# Antibody edits against a DNA polymerase beta domain protein

The target is the DNA polymerase beta domain protein region from Methanoplanus limicola.

Target sequence: MLNTAKKFSELIRLKFRDKIKDIIVFGSVARHEETEMSDIDILVITKISDFRLKHSIISEAFDMSIESGHYISVKVLDETEYQKKKYLSFFRNISADGIAV

Starting antibody Fv, with heavy and light chains each numbered sequentially: VH: EVQLQESGPSLVKPSQTLSLTCSVTGDSITNDLWSWIRKFPGNKLEYMGYIYDESDRYYHPSLKSRISITRDTSKNQHYLQLSSVTTEDTATYYCANVEEGYWGEGTLVTVSA VL: DIVLTQSPATLSVTPGDSVSLSCRASQSVKPFVHWYQQKSHESPRLLIKYTRIRESGIPSRFSGSGSGTDFTLSINSVETEDFGMYFCQQNKKDPFTFGGGTKLEIK

The predicted pose of the binder on its target:
């Protein structure tokens, strides 16, 4: 599952290039607690504020989920929105346990 | 926790302008699709439009000539104005961020003479 | 406009039944189909986003599937709190649109 997340990161960085700030795996895969039924939880932080970019990233995650047989659950925030939200418990847990890819 | 609350008149006369406020707490209203949706009698939902920022707005084509969606980021509020209303504009109005699943409680606006 | 056609319009069931609600789009909208529940006197509640991703706090008996133009919300073992209206919504193309709804009611 971590290898699938790395493939997703490579695809996203290739396709969207310098618009991507960070890609972070979190949840059970990041804690090495995943099962065959686990989702692959990924946070994508973009450099620009563009919901059409967000939708394109979500569409790529959907396509790769079909191809890989694992559910890629992606959350996309621009850097500004991430800085405003990082104090929330959900994002603090990502900071604690997440794996940059 | 994110909360949205609509406020404004519950009764508006035909030909007047309907003005509603959405107050948001628990999140900033910048860099996202802050939206207005209305529900007509008979359970039909219409996505009226959104504001992303001052240069990126969307309005439903059927409303484009009479709708305005604006914001005040210092008050963390966004606003709906719908001009030249008729009885066909009677609906429950929601402010929302549909992709994040945040919805206000809704406010019934009746357009009647 | 992308038309979302929900069927059936009304679905009468007994608690414990498993059901599937259909949403068909007039054009391809994958994965940008979302499912809402709305009970009387309440705001819409997001259940499933992006075809199949269950929103936080939504019971595991709810699931979504589909691709292209055909989308399904499944409820495994309906509970009494599940009765109400269900809407699909697409946000792939402006104008964003809702389906006409399916009423899930007790038999």
């Amino acid at each position: 599952m971590l290898n699938t997340a790395k493939k997703f990161s490579e695809l996203i960085r290739l396709k969207f290039r310098d618009k991507i700030k960070d890609i972070i795996v979190f949840g059970s895969v990041a804690r090495h607690e995943e099962t065959e039924m686990s989702d692959i939880d990924i946070l994508v932080i973009t450099k620009i504020s563009d919901f059409r970019l967000k939708h394109s990233i979500i569409s790529e995650a959907f396509d790769m989920s079909i191809e890989s047989g694992h559910y890629i659950s992606v959350k996309v925030l621009d850097e500004t929105e991430y800085q405003k939200k990082k104090y929330l418990s959900f994002f603090r847990n990502i900071s604690a346990d997440g794996i940059a890819v | 926790e994110v909360q949205l609350q609509e406020s404004g008149p519950s009764l508006v006369k035909p030909s007047q302008t309907l003005s509603l406020t959405c107050s948001v707490t628990g999140d900033s209203i910048t860099n996202d699709l802050w939206s207005w949706i209305r529900k007509f009698p008979g359970n039909k939902l219409e996505y009226m439009g959104y504001i992303y920022d001052e240069s990126d707005r969307y309005y439903h084509p059927s409303l484009k000539s009479r709708i305005s969606i604006t914001r005040d980021t210092s008050k963390n509020q966004h606003y709906l104005q719908l001009s030249s209303v008729t009885t066909e504009d009677t609906a429950t109005y929601y402010c929302a961020n549909v992709e994040e699943g945040y919805w206000g409680e809704g406010t019934l606006v009746t357009v009647s003479a | 406009d992308i038309v979302l056609t929900q069927s059936p319009a009304t679905l009468s069931v007994t608690p414990g039944d498993s059901v599937s609600l259909s949403c068909r789009a007039s054009q391809s909208v994958k994965p940008f189909v979302h499912w809402y529940q709305q009970k009387s006197h309440e705001s819409p509640r997001l259940l499933i986003k992006y075809t199949r991703i269950r929103e936080s706090g939504i019971p595991s008996r709810f699931s979504g599937s589909g691709s292209g133009t055909d989308f399904t919300l499944s409820i495994n073992s309906v509970e009494t709190e599940d009765f109400g209206m269900y809407f699909c919504q697409q946000n792939k193309k402006d104008p964003f649109t809702f389906g006409g709804g399916t009423k899930l009611e007790i038999k």

Nothing here was tested in a laboratory; all structures and effects on binding are a model's predictions.

## Heavy D32N

What happens when heavy D32N removes a charge from CDR-H1?

Prediction: Modelled affinity is lower, and the starting design remains the reference, the best design so far. Heavy Asp32 has no steady target contact, yet the Asn variant cannot be placed reliably on the target. The contacts do not explain why.

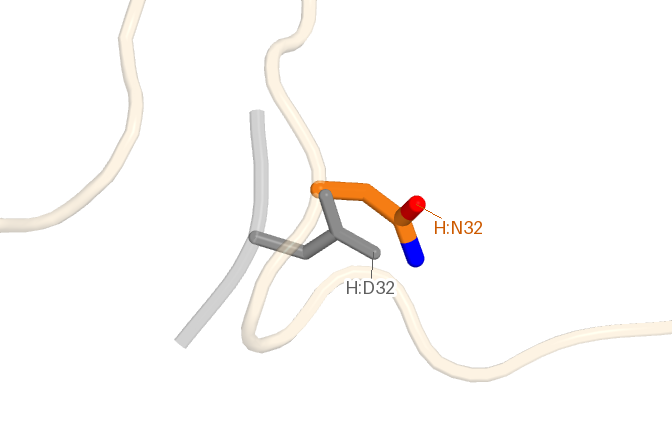
Heavy D32N, with the old side chain gray and the new one orange; target residues, blue in these close-ups, are too distant to appear. Dashes in these pictures mark polar contacts in a single prediction; the text goes by what most predictions agree on, which may be fewer bonds.

## Heavy Y52Q, light Y50M and R52M

How does the design fare with heavy Y52Q and light Y50M and R52M?

Prediction: The set is predicted to be very damaging, leaving the binding position uncertain. In the reference, heavy Tyr52 hydrogen-bonds to target Ser49 and the Asp50 backbone and rests on Phe51. Light Tyr50 meets target Ile58, while light Arg52 lies against Phe62 and Tyr71 and hydrogen-bonds to Ser65. No single edit can be blamed.

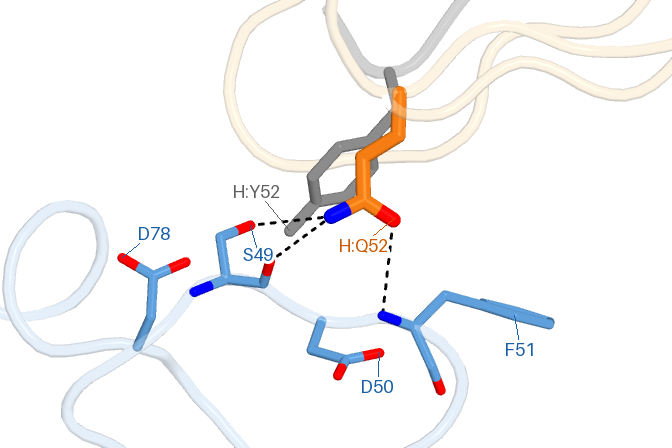
Heavy Y52Q with target Ser49, Asp50, Phe51 and Asp78.

## Heavy D27Q and Y52Q, light Y50V and N91Q

What if heavy Y52Q comes with heavy D27Q and light Y50V and N91Q?

Prediction: These edits are predicted to be tolerated, with no clear gain, so the reference stays. Heavy Gln27 loses the salt bridge to target Lys85, and heavy Gln52 only grazes Phe51. Light Val50 still meets target Ile58, and light Gln91 remains marginal at His55. A new salt bridge from light Asp94 to target Arg52 may help offset the losses.

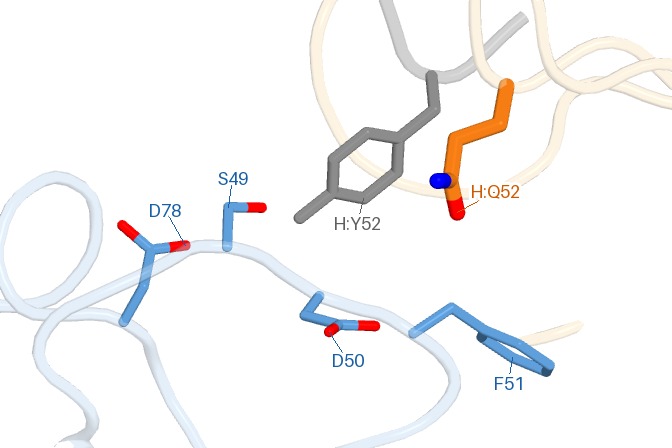
Heavy Y52Q beside target Ser49, Asp50, Phe51 and Asp78.

## Heavy N31W

What does heavy N31W do in CDR-H1?

Prediction: Predicted affinity is far lower. Heavy Asn31 hydrogen-bonds to Ser49 in a target loop, whereas the Trp variant finds no dependable placement. A broad, rigid ring may fit this polar patch poorly.

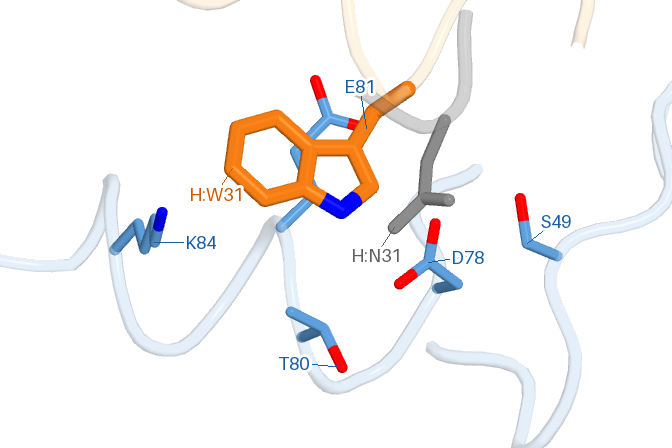
Heavy N31W with target Ser49, Asp78, Thr80, Glu81 and Lys84.

## Heavy T30S and Y50N, light R52H

What follows from heavy T30S and Y50N with light R52H?

Prediction: The variant is predicted to be highly damaging, and its docking is unresolved. Heavy Thr30 normally hydrogen-bonds to target Glu81 and Lys84, heavy Tyr50 touches Phe51, and light Arg52 reaches Phe62, Ser65 and Tyr71. The shorter or smaller replacements may weaken several patches at once.

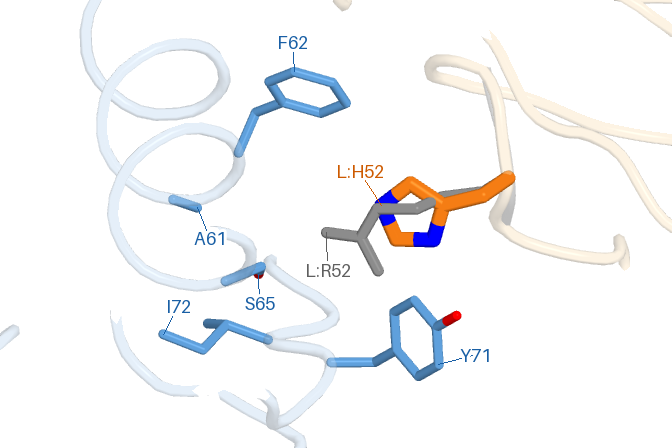
Light R52H, overlaid on the reference pose, with target Ala61, Phe62, Ser65, Tyr71 and Ile72.

## Light F32Y

How does light F32Y, which adds a hydroxyl, affect CDR-L1?

Prediction: Much lower affinity is predicted. Light Phe32 sits against His55 and Ser59 on a target helix, and with Tyr no reliable complex emerges. The hydroxyl may lack room or a hydrogen-bond partner there.

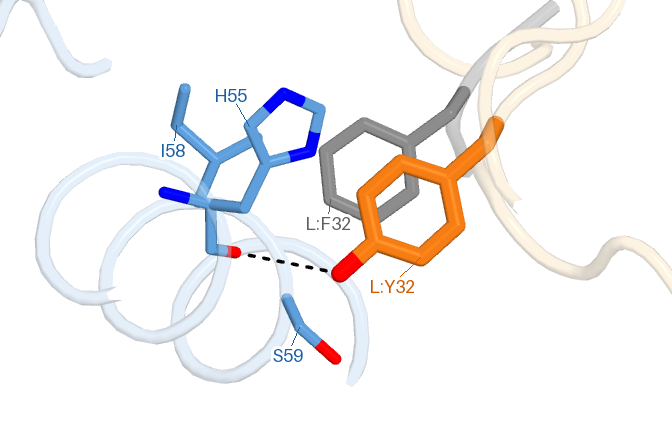
Light F32Y with target His55, Ile58 and Ser59.

## Light N91M

What comes of light N91M in CDR-L3?

Prediction: The edit is predicted to be advantageous, and the variant becomes the reference. Light Met91 only brushes target His55, as Asn did, but heavy Tyr50 gains a hydrogen bond to target Arg52. The flexible, nonpolar side chain may act indirectly by settling its neighbours.

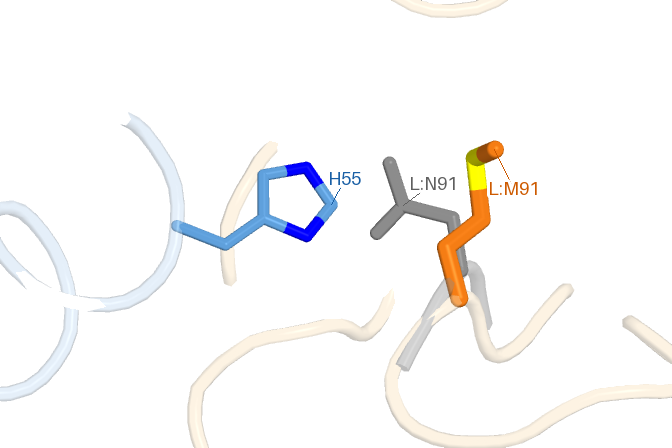
Light N91M with target His55.

## Heavy D32N with light Met91 in place

What does heavy D32N do to this reference?

Prediction: It is predicted to be severely damaging. Heavy Asp32 still has no steady target partner, and the Asn variant again lacks a trustworthy placement. An effect on loop shape is possible, though the contacts give no explanation.

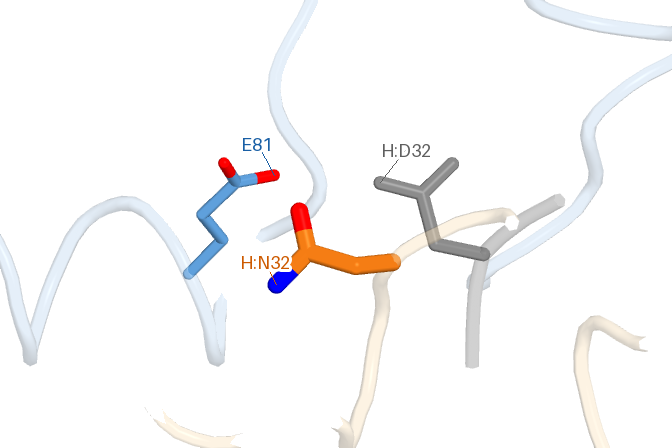
Heavy D32N with target Glu81.

## Heavy S28D and Y50L, light P31V and F32L

Where do heavy S28D and Y50L and light P31V and F32L lead?

Prediction: Predicted affinity falls sharply, and the binding mode is undetermined. Heavy Ser28 has no steady contact, but heavy Tyr50 engages target Phe51 and Arg52. Light Pro31 and Phe32 together cover target His55, Ser59 and Phe62. Losing those rings could spoil the fit, although the edits cannot be judged separately.

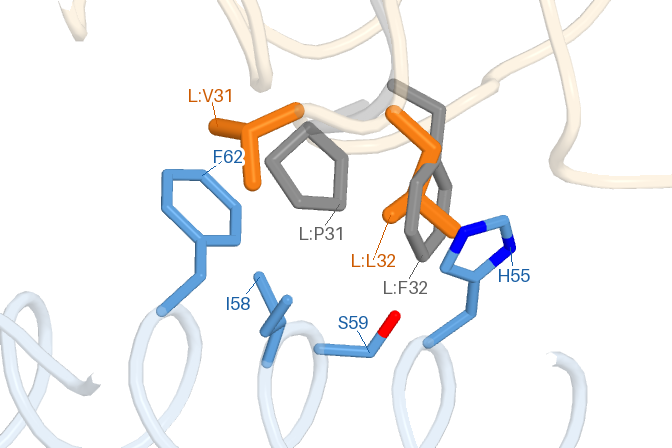
Light P31V and F32L with target His55, Ile58, Ser59 and Phe62.

## Heavy N31R

What is the effect of heavy N31R alone?

Prediction: It is predicted to be tolerated, with affinity about level, and is not kept. Heavy Asn31 now only skims target Ser49 and Glu81. Arg rests against Ser49 but forms no salt bridge with the nearby acidic residues.

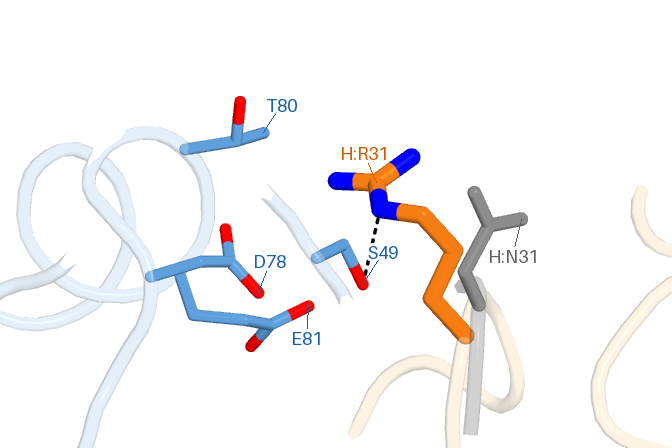
Heavy N31R with target Ser49, Asp78, Thr80 and Glu81.

## Heavy N31R and D53E, light M91D

What if heavy N31R is joined by heavy D53E and light M91D?

Prediction: Far lower affinity is expected, with no settled position on the target. In the reference, heavy Asp53 has no steady contact, and heavy Asn31 and light Met91 make only glancing ones. A charge at light 91, where Met helped, is a plausible but unproven cause.

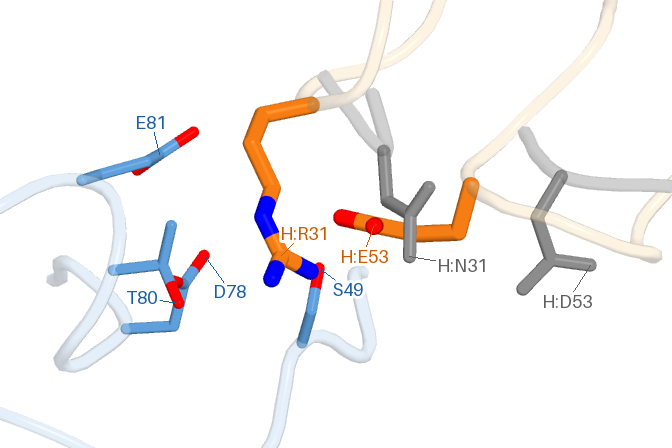
Heavy N31R and D53E, overlaid on the reference pose, with target Ser49, Asp78, Thr80 and Glu81.

## Heavy Y52K

How does CDR-H2 respond to heavy Y52K?

Prediction: This edit is predicted to be very damaging. Heavy Tyr52 hydrogen-bonds to target Ser49 and the backbone of Asp50 and Phe51, while the Lys variant cannot be docked with confidence. Since Gln was tolerated in one combination, the positive charge may matter more than the missing ring.

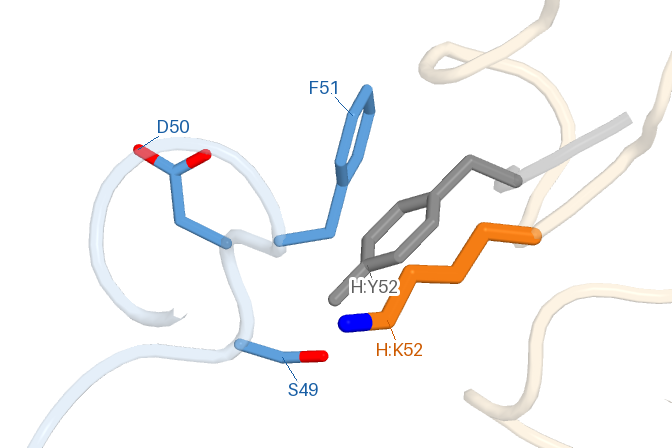
Heavy Y52K, overlaid on the reference pose, with target Ser49, Asp50 and Phe51.

## Heavy N31R, Y52D and D53E, light I53E

What results from heavy N31R, Y52D and D53E with light I53E?

Prediction: Predicted affinity is far higher, and all four edits enter the reference. The binder shifts on the target. Heavy Asp52 makes no steady contact, and heavy Glu53 takes over the former Tyr's hydrogen bonds to target Ser49 and the Asp50 and Phe51 backbone. Its carboxylate suits hydroxyl and backbone NH donors.

Heavy Arg31 now forms salt bridges with target Asp78 and Glu81. Light Glu53 hydrogen-bonds to target Tyr71 and Ser73, where Ile had no steady contact. Together these changes appear to outweigh losses such as the salt bridge from heavy Asp56 to target Arg52.

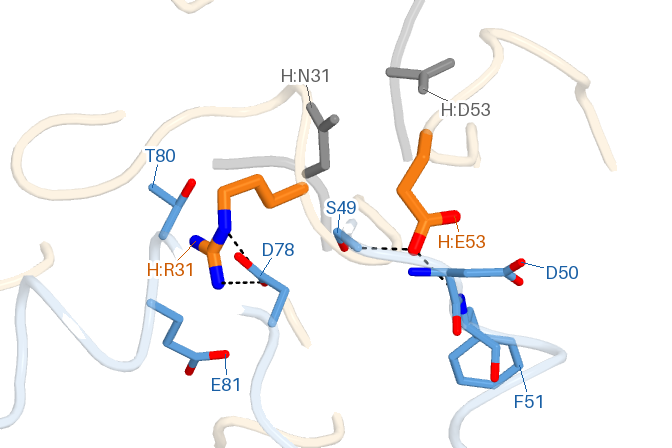
Heavy N31R and D53E with target Ser49, Asp50, Phe51, Asp78, Thr80 and Glu81.

## Heavy R31L

What changes with heavy R31L?

Prediction: Leu is predicted to be damaging, so Arg stays. Heavy Leu31 still touches target Ser49 but cannot form the salt bridges to Asp78 and Glu81, which suggests that the charge contributes in this pose. Heavy Glu99 also loses target His55, while the light Met91 and Lys92 backbones gain hydrogen bonds to it.

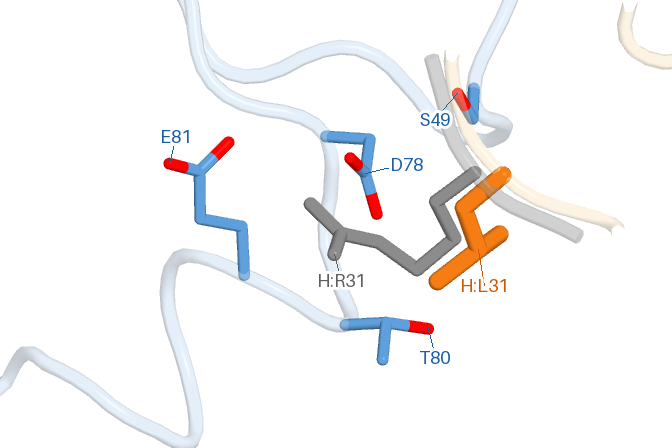
Heavy R31L with target Ser49, Asp78, Thr80 and Glu81.

## Heavy R31N, E53S and S55D

How do heavy R31N, E53S and S55D play out?

Prediction: The computed result is much lower affinity. Heavy Asn31 gives up the salt bridges, and heavy Ser53 holds only the target Ser49 backbone, probably being too short to reach further. Heavy 55 has no steady contact either way. A new salt bridge from heavy Asp52 to target Arg52 does not make up the difference.

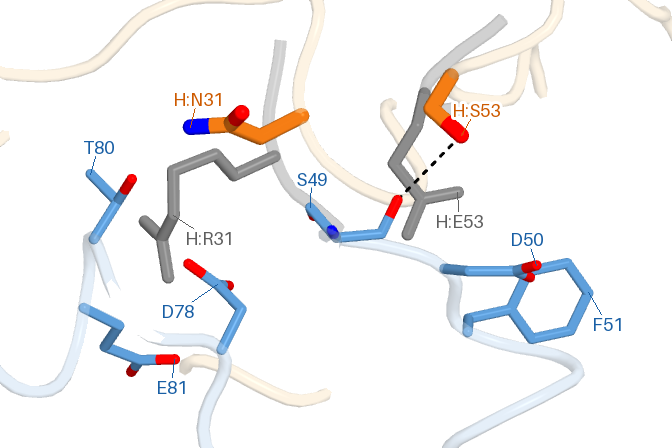
Heavy E53S and R31N with target Ser49, Asp50, Phe51, Asp78, Thr80 and Glu81.

## Heavy G26A and R31Q, light F32H and D94F

What about heavy G26A and R31Q with light F32H and D94F?

Prediction: The combination is predicted to be highly damaging and yields no credible placement. Heavy Gly26 has no steady contact. The other edits remove the charges that pair heavy Arg31 with target Asp78 and Glu81 and light Asp94 with target Arg52, and put a polar ring where light Phe32 meets target Ile58. Any of these could contribute.

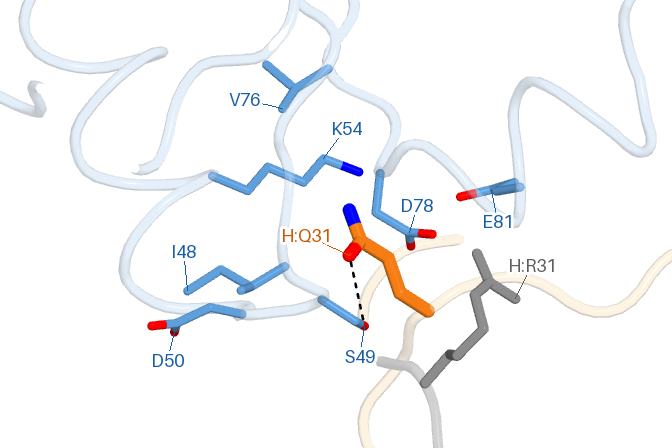
Heavy R31Q with target residues including Ser49, Asp78 and Glu81.

## Heavy E99N, light K30W and F32K

What do heavy E99N and light K30W and F32K bring?

Prediction: Predicted affinity drops steeply. Heavy Asn99 keeps target Phe51 but loses the Lys54 salt bridge and the His55 hydrogen bond. Light Trp30 extends from target Phe62 to Ile66, and light Lys32 hydrogen-bonds to His55 and Ser59 but leaves Ile58. Light Asp94 also loses target Arg52. The new contacts seem a poor exchange for the lost charge pairs and nonpolar cover.

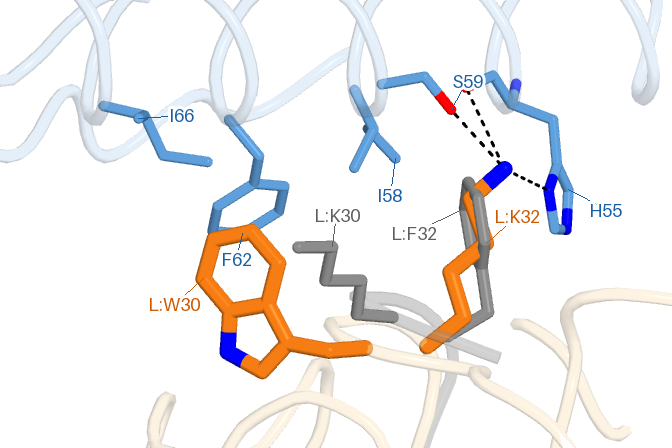
Light F32K and K30W with target His55, Ile58, Ser59, Phe62 and Ile66.

## Heavy D32N and D56N, light K92H

What happens when heavy D32N accompanies heavy D56N and light K92H?

Prediction: The set is predicted to be advantageous and becomes the reference. Light His92 hydrogen-bonds to target His55, including through the backbone, where Lys had no steady contact; heavy Glu99 meanwhile lets go of His55. Heavy Asn32 keeps the backbone hydrogen bond to target Ser49 that Asp gained in the shifted pose, and heavy 56 remains without a steady partner. His92 is a plausible contributor, but no variant isolates it.

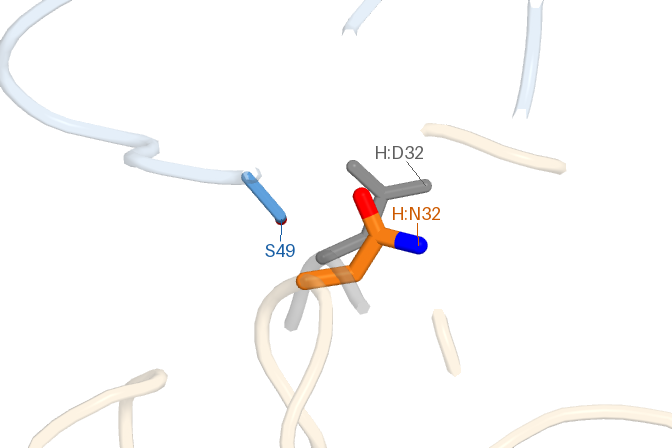
Heavy D32N with target Ser49.

## The resulting design

The best design carries heavy N31R, D32N, Y52D, D53E and D56N, and light I53E, N91M and K92H. Its interface is modelled with confidence, and its predicted affinity is far higher than at the start.

Final sequence: VH: EVQLQESGPSLVKPSQTLSLTCSVTGDSITRNLWSWIRKFPGNKLEYMGYIDEESNRYYHPSLKSRISITRDTSKNQHYLQLSSVTTEDTATYYCANVEEGYWGEGTLVTVSA VL: DIVLTQSPATLSVTPGDSVSLSCRASQSVKPFVHWYQQKSHESPRLLIKYTRERESGIPSRFSGSGSGTDFTLSINSVETEDFGMYFCQQMHKDPFTFGGGTKLEIK

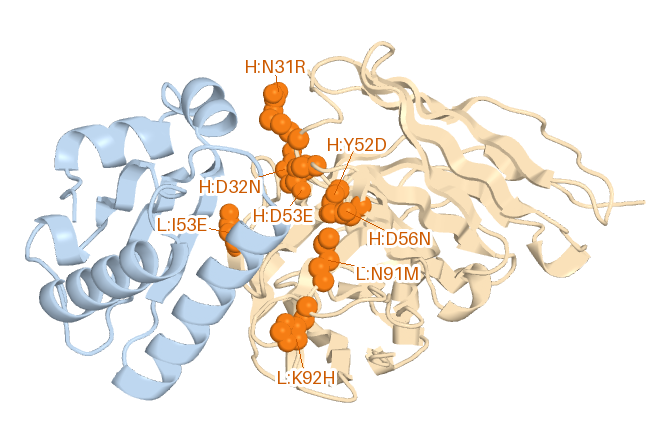
The final complex, with the target pale blue, the binder pale orange and side chains changed from the start as orange spheres.

## What does this target want from a binder?

The predictions favor nonpolar cover along the target helix from Phe51 to Phe62. Light Phe32 lies on His55, Ile58 and Ser59, light Pro31 meets Phe62, and heavy Leu33 and light Met91 and Phe96 surround Phe51. Light His92 offers His55 a polar partner.

They also favor acidic partners for the target's basic residues: heavy Glu99 and Glu100 for Lys54, light Asp94 for Arg52, and light Glu53 for Lys75. The target's Ser49 loop suits a long hydrogen-bond acceptor such as heavy Glu53. Arg is preferred to Leu at heavy 31 in the shifted pose, though its salt bridges do not persist in the final model.

The predictions argue against Trp at heavy 31, Lys at heavy 52 and replacing light Phe32, even with Tyr. They also favor judging edits in context: heavy D32N is predicted to be damaging alone on earlier references, yet belongs to the best design.